Designing a minibinder against a DUF4180 domain-containing protein

The target is a DUF4180 domain-containing protein from Alphaproteobacteria.

Target sequence: MTHLETLHDTPVLVFEAEGPKLDEHSVNDVLSEAWSADATWLAIPLERLAPGFLDLKTRMAGEVIQKFTNYRVGVAFVGDVTPWTGASTSLRDFVRESNRGRAVWFVLDRAEFEARLADTCASAT

Starting minibinder sequence: SYFLSESEKKLFNKIKEIAKEYYGEASDEEIKKAVKFIYKEMDKYDLEELVKRLEELEEELKSEIGEKAYNAVKRMLNKPLANQ

A model of the two together, with the target as the first chain:
């Protein structure tokens, strides 16, 4: 299940915790839903990530994120990633570098996502 | 529509809406073909390449998926997904 919300003048497709898992095989369905809703950003809770998504050795996150990047869709992964970043220096570095950018964010919760989105939209003006 | 996934049905309905609003009603068969074309191309191409392919294959695609569905897809894909 998903629903559209306008956050800081940005149409965001918000994913509910229940539903199909995101992986390299389902990413085109997510892009299709973004077009269907006129969304430019995705907010995806960690519960929607397939097993192994946050394990960089699977290459799942890299492939999925590259697809979103290639289709110019912003994505925020919402939830506490410290269980994974605490176990993997490579993931910690990846999350940090992603969060320095404008299109791929790992955020703790909705409030952090909204704050970053507000800062990004203000800077683009 | 028959044999479409839930996400494909949403895309089908979006294309139908754009066509009706800007270009005229396209047939369900034409829109279904457009959805299948988009999914096939998404496996191979990024957005910029996909838009370029739509332009390069314009006459062939209009013949295959119809002018109204073609124009609706082109409009949909040229709309920025992320602002910046």
């Amino acid at each position: 299940m998903t629903h559209l919300e306008t956050l800081h003048d940005t149409p965001v497709l918000v994913f509910e915790a229940e539903g199909p898992k995101l992986d390299e095989h389902s990413v085109n369905d997510v892009l299709s839903e973004a077009w269907s809703a006129d969304a430019t950003w995705l907010a995806i809770p960690l519960e929607r990530l397939a097993p192994g998504f946050l394990d960089l050795k699977t290459r799942m996150a890299g492939e999925v994120i590259q697809k979103f990047t290639n289709y110019r869709v912003g994505v925020a992964f919402v939830g506490d990633v410290t269980p994974w970043t605490g176990a993997s220096t490579s993931l910690r570095d990846f999350v940090r570098e992603s969060n320095r950018g404008r299109a791929v964010w790992f955020v703790l919760d909705r409030a952090e996502f909204e704050a970053r989105l507000a800062d990004t939209c203000a800077s683009a003006t | 529509s028959y044999f479409l996934s839930e996400s494909e049905k949403k895309l089908f309905n979006k294309i139908k809406e754009i066509a009706k609003e800007y270009y005229g009603e396209a047939s369900d068969e034409e829109i279904k073909k457009a959805v299948k074309f988009i999914y096939k191309e998404m496996d191979k191409y990024d957005l910029e390449e996909l838009v370029k392919r739509l332009e390069e294959l314009e006459e062939e695609l209009k013949s295959e998926i119809g002018e109204k569905a073609y124009n609706a897809v082109k409009r949909m894909l040229n709309k920025p997904l992320a602002n910046q």

Every structure and binding effect described here is a computer prediction, not a measurement.

The first candidate changes the binder by S7A, and computed binding stays about level. In helix 1, serine lies against target D29 and E33 and hydrogen-bonds to E33. Alanine keeps the D29 contact and a backbone hydrogen bond with target S32 but lets go of E33, apparently at little cost. The starting design remains the running best.

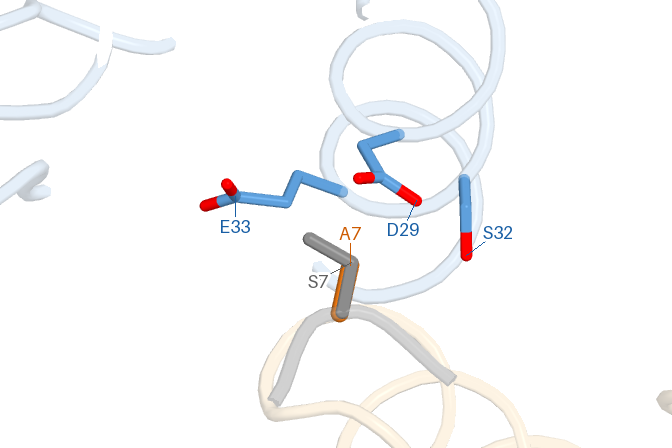
S7A with target D29, S32 and E33, showing the old side chain in gray, the new one in orange and target residues in blue. In every panel, a dashed line is a polar contact in that particular model; some don't hold up in repeat predictions, and the text doesn't count them.

Together, D43S and L47V are predicted to diminish binding. In helix 2, serine gives up the aspartate's hydrogen bond to target N28. In helix 3, valine still meets target Y71 and adds R72, but loses a backbone-to-backbone hydrogen bond with N70. Either change could be responsible, and both are dropped.

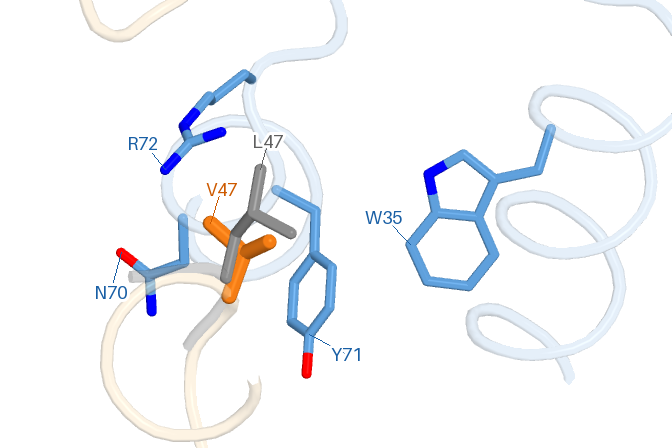
L47V with target W35, N70, Y71 and R72.

Pairing L47I with L81M leaves computed binding much as it was. Isoleucine preserves the contacts with target N70 and Y71 and adds R72, while methionine in helix 4 reaches beyond target R72 to W35 and V73. The extra contacts bring no clear benefit, so neither change is kept.

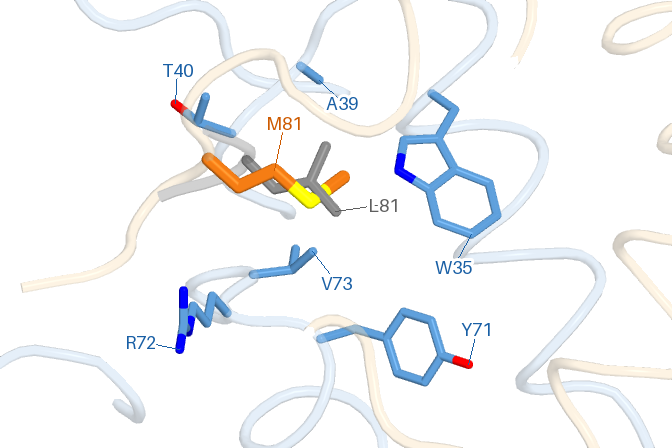
L81M with target W35, A39, T40, Y71, R72 and V73.

With Y39T, computed binding goes down sharply. The tyrosine in helix 2 lies across target N28, D29 and S32, hydrogen-bonding to the latter two. Threonine also has a hydroxyl, but seems too short to cover this patch and only grazes S32. Contacts shift elsewhere too, including loss of the bond between binder L47 and target N70.

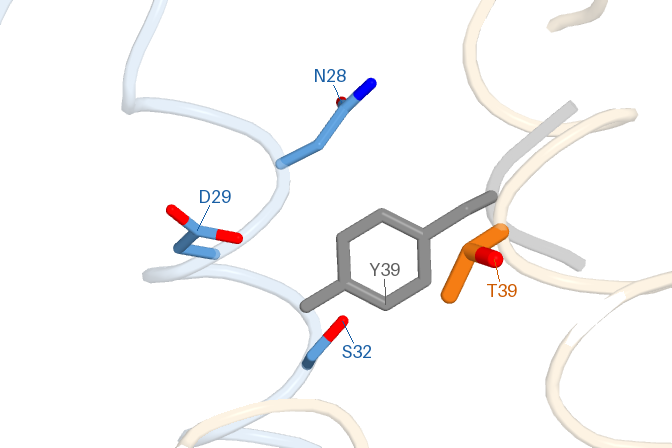
Y39T with target N28, D29 and S32.

Y39L is also predicted to diminish binding greatly. Leucine is larger than threonine, yet it only brushes target N28 and S32, and binder K10 no longer rests against target E33. Branched hydrophobic bulk appears to be a poor substitute for the ring.

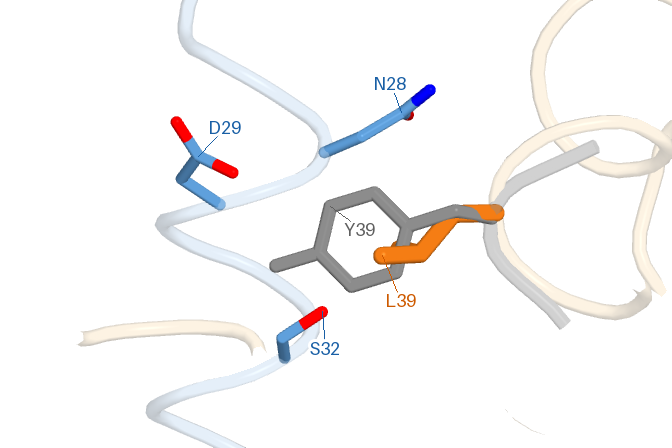
Y39L with target N28, D29 and S32.

Computed binding goes down with Y39M as well, though less steeply. Flexible methionine settles against target N28 and S32, which may explain the smaller penalty, but it misses D29 and both hydrogen bonds. The bond from binder L47 to target N70 also disappears. The running best keeps its tyrosine.

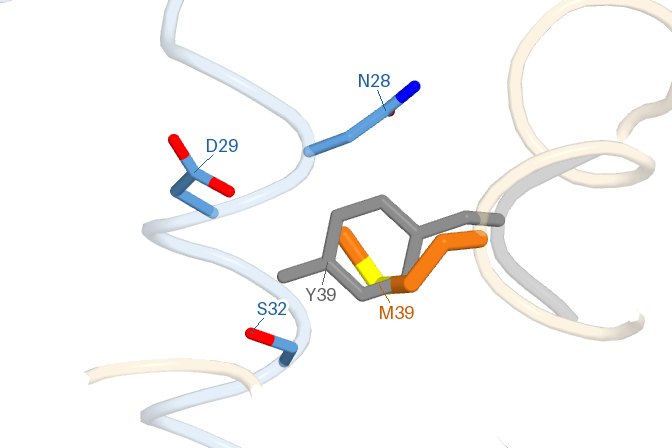
Y39M with target N28, D29 and S32.

The next candidate, L50I, is predicted to boost binding. Leucine in helix 3 hardly reaches target Y71, whereas isoleucine sits against it. Branching closer to the backbone probably puts nonpolar surface where the target's ring can use it. The gain comes despite losing the bond between binder L47 and target N70, so that bond looks dispensable. This candidate becomes the running best.

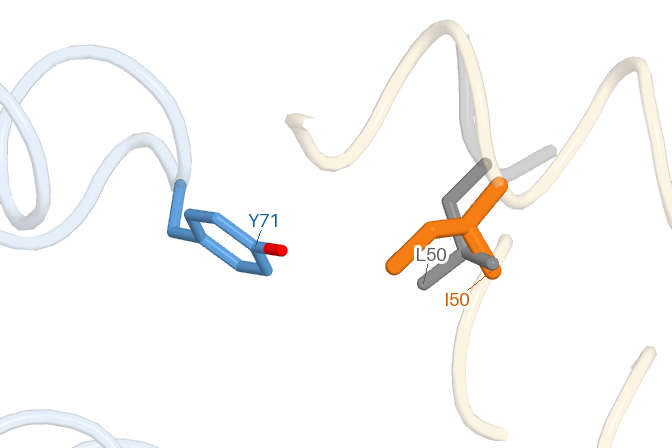
L50I with target Y71.

Adding S5N and D46S, both in loops, makes little difference to computed binding. Asparagine hydrogen-bonds to target D29, which the old serine scarcely reached, and S46 maintains the aspartate's contact with target N70. Binder L47 also regains its backbone bond. Exposed hydrogen bonds often yield little because they replace bonds to water, which may apply here. Neither change is carried forward.

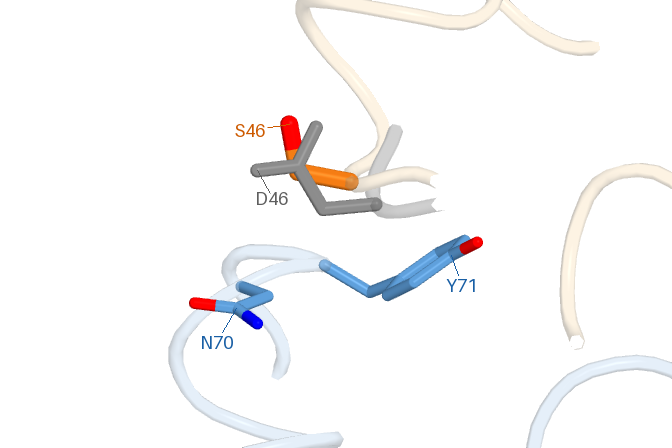
D46S with target N70 and Y71.

S7A, now on top of L50I, again leaves computed binding steady. Alanine loses target E33 while holding on to D29 and S32, and the running best is unchanged.

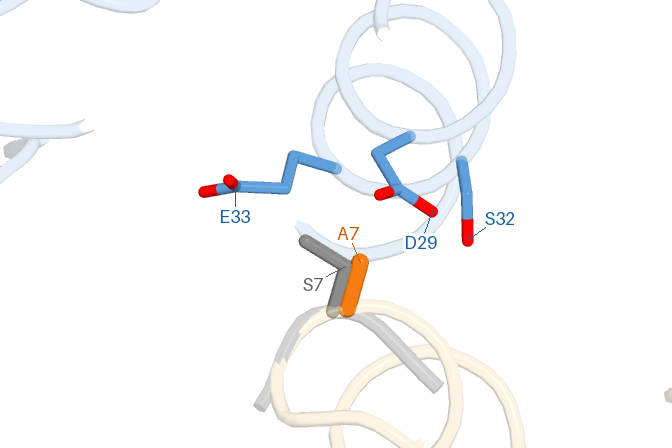
S7A with target D29, S32 and E33.

When E8Q and P80A are made together, computed binding goes up. Position 8 in helix 1 has no lasting target contact before or after. Proline 80 in helix 4 has none either, and alanine only skims target W35 and R72. Nearby, however, binder L81 gains a backbone hydrogen bond with target R72, and binder N83 meets target T40. Removing proline's backbone constraint may let the tail settle onto the target, although neither change is tested alone. Both join L50I in the running best.

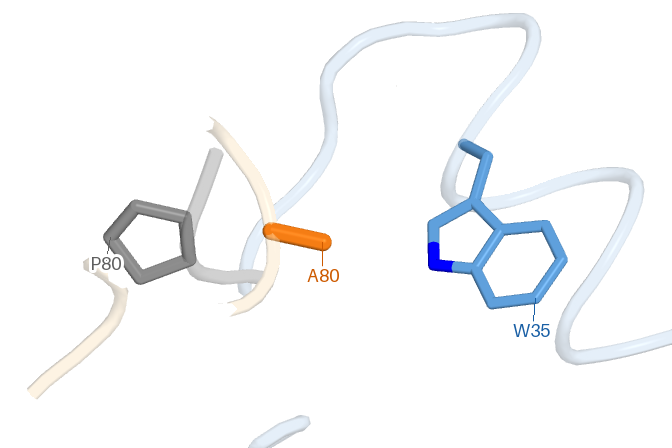
P80A with target W35.

Combining S7A with E17K has no clear effect on computed binding. Alanine once more keeps target D29 and releases E33, while position 17, also in helix 1, makes no stable target contact with either charge. The pair is set aside.

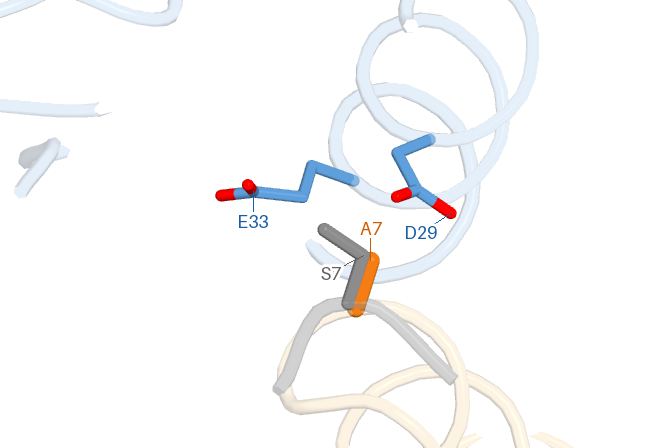
S7A with target D29 and E33.

M42R is predicted to diminish binding severely. From helix 2, methionine nestles among target N28, L31, W35 and Y71. Arginine retains these neighbors and even adds hydrogen bonds to target S32 and the backbone of N28, so the contacts alone do not explain the loss. A likely cause is the cost of burying a charge in a largely hydrophobic site. Methionine stays.

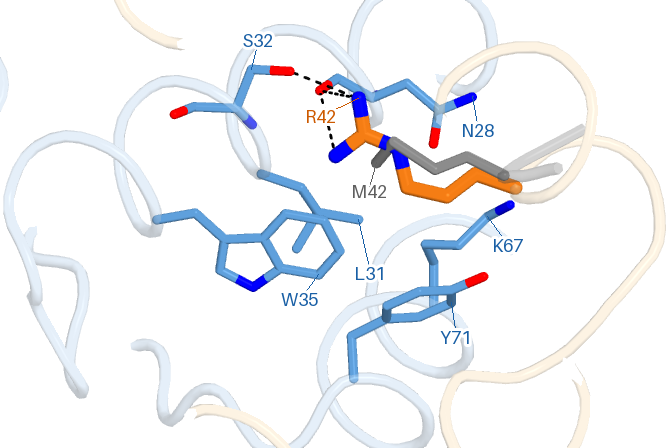
M42R with target N28, L31, S32, W35, K67 and Y71.

With L47Q, computed binding goes down a long way. Leucine rests against target Y71, and a polar amide plausibly suits that ring less well. The candidate cannot be placed reliably on the target, so its new contacts are unknown, and it is discarded.

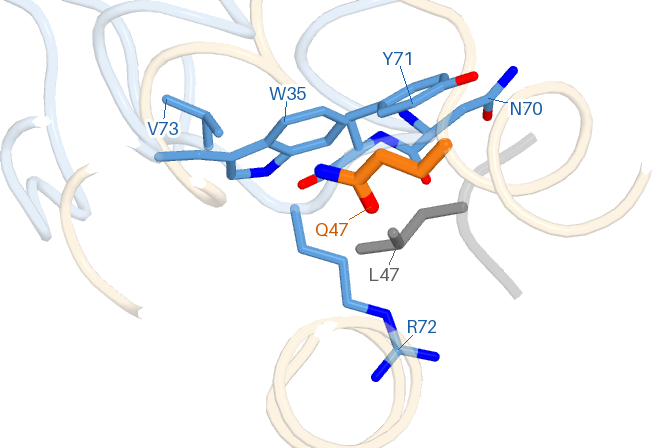
L47Q laid onto the earlier design's pose, with target W35, N70, Y71, R72 and V73.

M76S is predicted to diminish binding heavily. Methionine in helix 4 lies against target W35, and a small polar serine would probably leave that broad ring poorly covered. This reading is tentative because the candidate's bound arrangement is uncertain. The change is rejected.

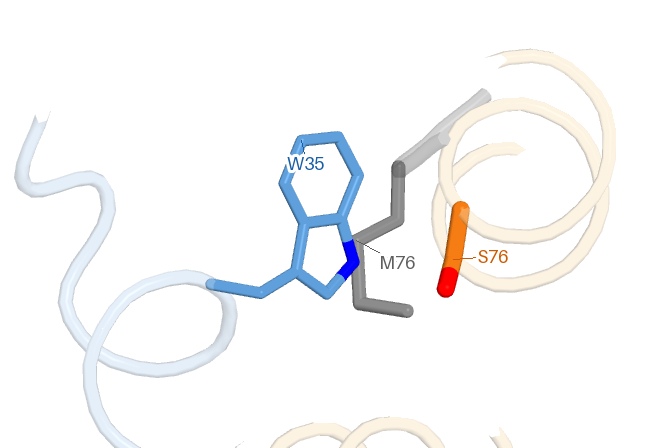
M76S with target W35.

After N83G, computed binding is about the same. The asparagine in the binder's tail contacts target T40, which glycine almost leaves. That side-chain contact therefore seems unlikely to account for the gain from E8Q and P80A. The running best retains N83.

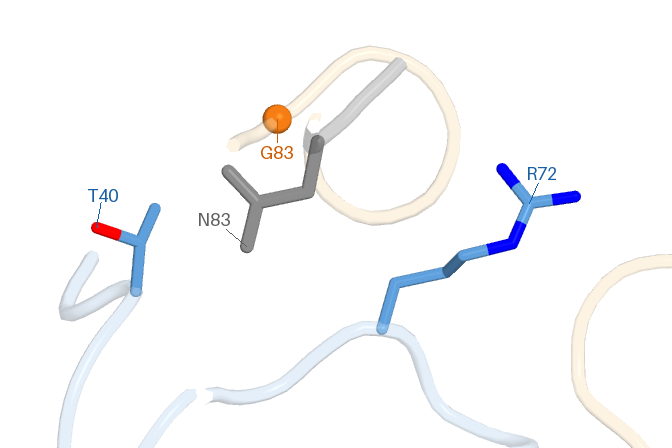
N83G with target T40 and R72.

The candidate carrying E48D and L77Q is predicted to bind about as well as the running best. In helix 3, the shorter aspartate loses a salt bridge to target R72. In helix 4, glutamine still lies against target W35 as leucine did, though binder M42 slips off target L31. Position 77 thus seems able to accept a polar side chain, at least in this pairing. Neither change is adopted.

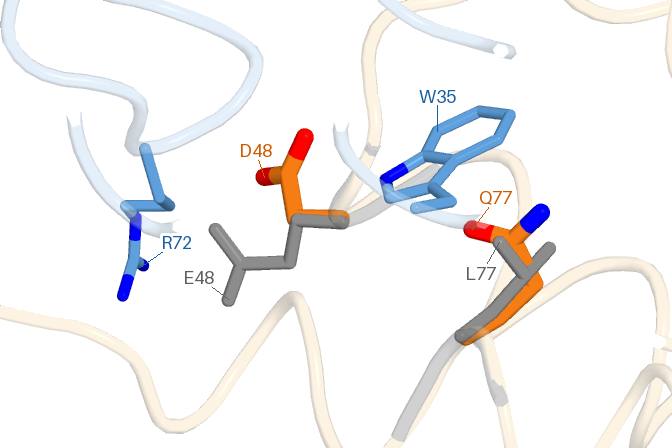
L77Q and E48D with target W35 and R72.

Y39F with E48D leaves computed binding essentially unchanged. The salt bridge to target R72 is lost again, as are tyrosine's hydrogen bonds, but phenylalanine still covers target N28, D29 and S32. Set beside the threonine, leucine and methionine candidates, this suggests that the flat aromatic ring matters much more than its hydroxyl. The running best stands.

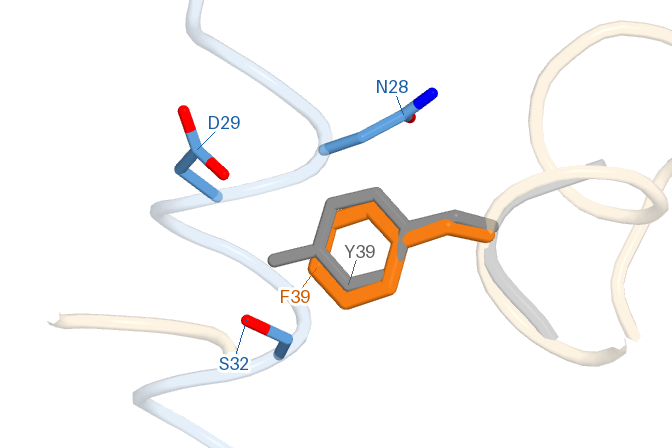
Y39F with target N28, D29 and S32.

Computed binding holds steady with K79H. Lysine in helix 4 forms a salt bridge with target D38, whereas the shorter, mostly neutral histidine hardly reaches it. This charge pair appears to contribute little, perhaps because binder K14 also pairs with D38. The change is not kept.

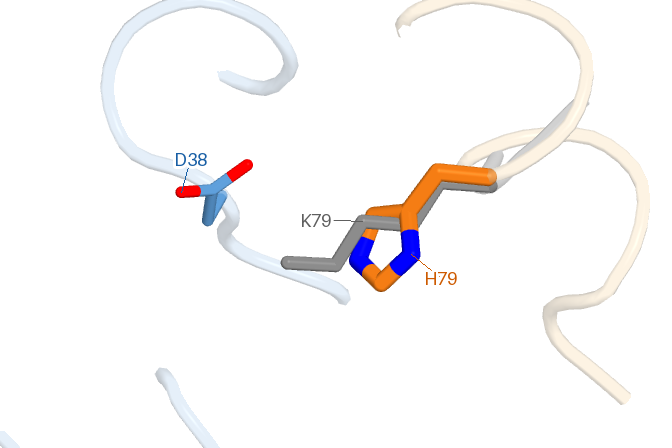
K79H with target D38.

M76L is predicted neither to boost nor to diminish binding appreciably, and is not carried forward. Leucine takes over methionine's contact with target W35. Given the result with serine, the position seems to need hydrophobic bulk more than methionine itself.

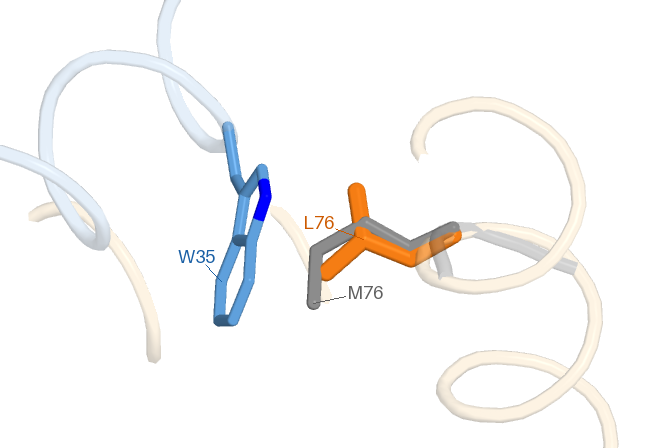
M76L with target W35.

The overall best design carries E8Q, L50I and P80A. It is predicted to bind far better than the starting design, and its interface is modelled with confidence.

Final sequence: SYFLSESQKKLFNKIKEIAKEYYGEASDEEIKKAVKFIYKEMDKYDLEEIVKRLEELEEELKSEIGEKAYNAVKRMLNKALANQ

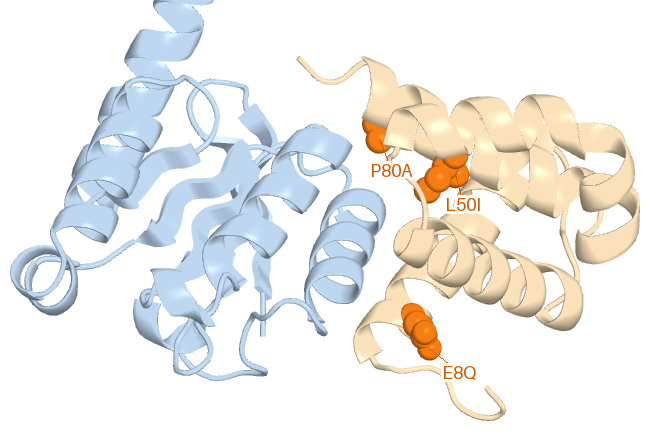
The final complex, with the target in pale blue, the binder in pale orange and side chains that differ from the start as orange spheres.

The predictions favor a binder that covers target W35 and Y71 with nonpolar side chains: methionine at binder position 42, leucine or perhaps isoleucine at 47, isoleucine at 50, and methionine or leucine at 76. They also favor an aromatic ring, tyrosine or phenylalanine, at binder position 39, spanning target N28, D29 and S32. Glutamine at binder position 8 and alanine at 80 are favored as a pair.

The polar side-chain contacts of binder positions 7, 48, 79 and 83 appear more negotiable, and extra contacts do not by themselves raise computed binding. The changes to avoid are removing the ring at 39, burying a charge at 42, putting a polar side chain at 47, and shrinking 76 to a small polar residue.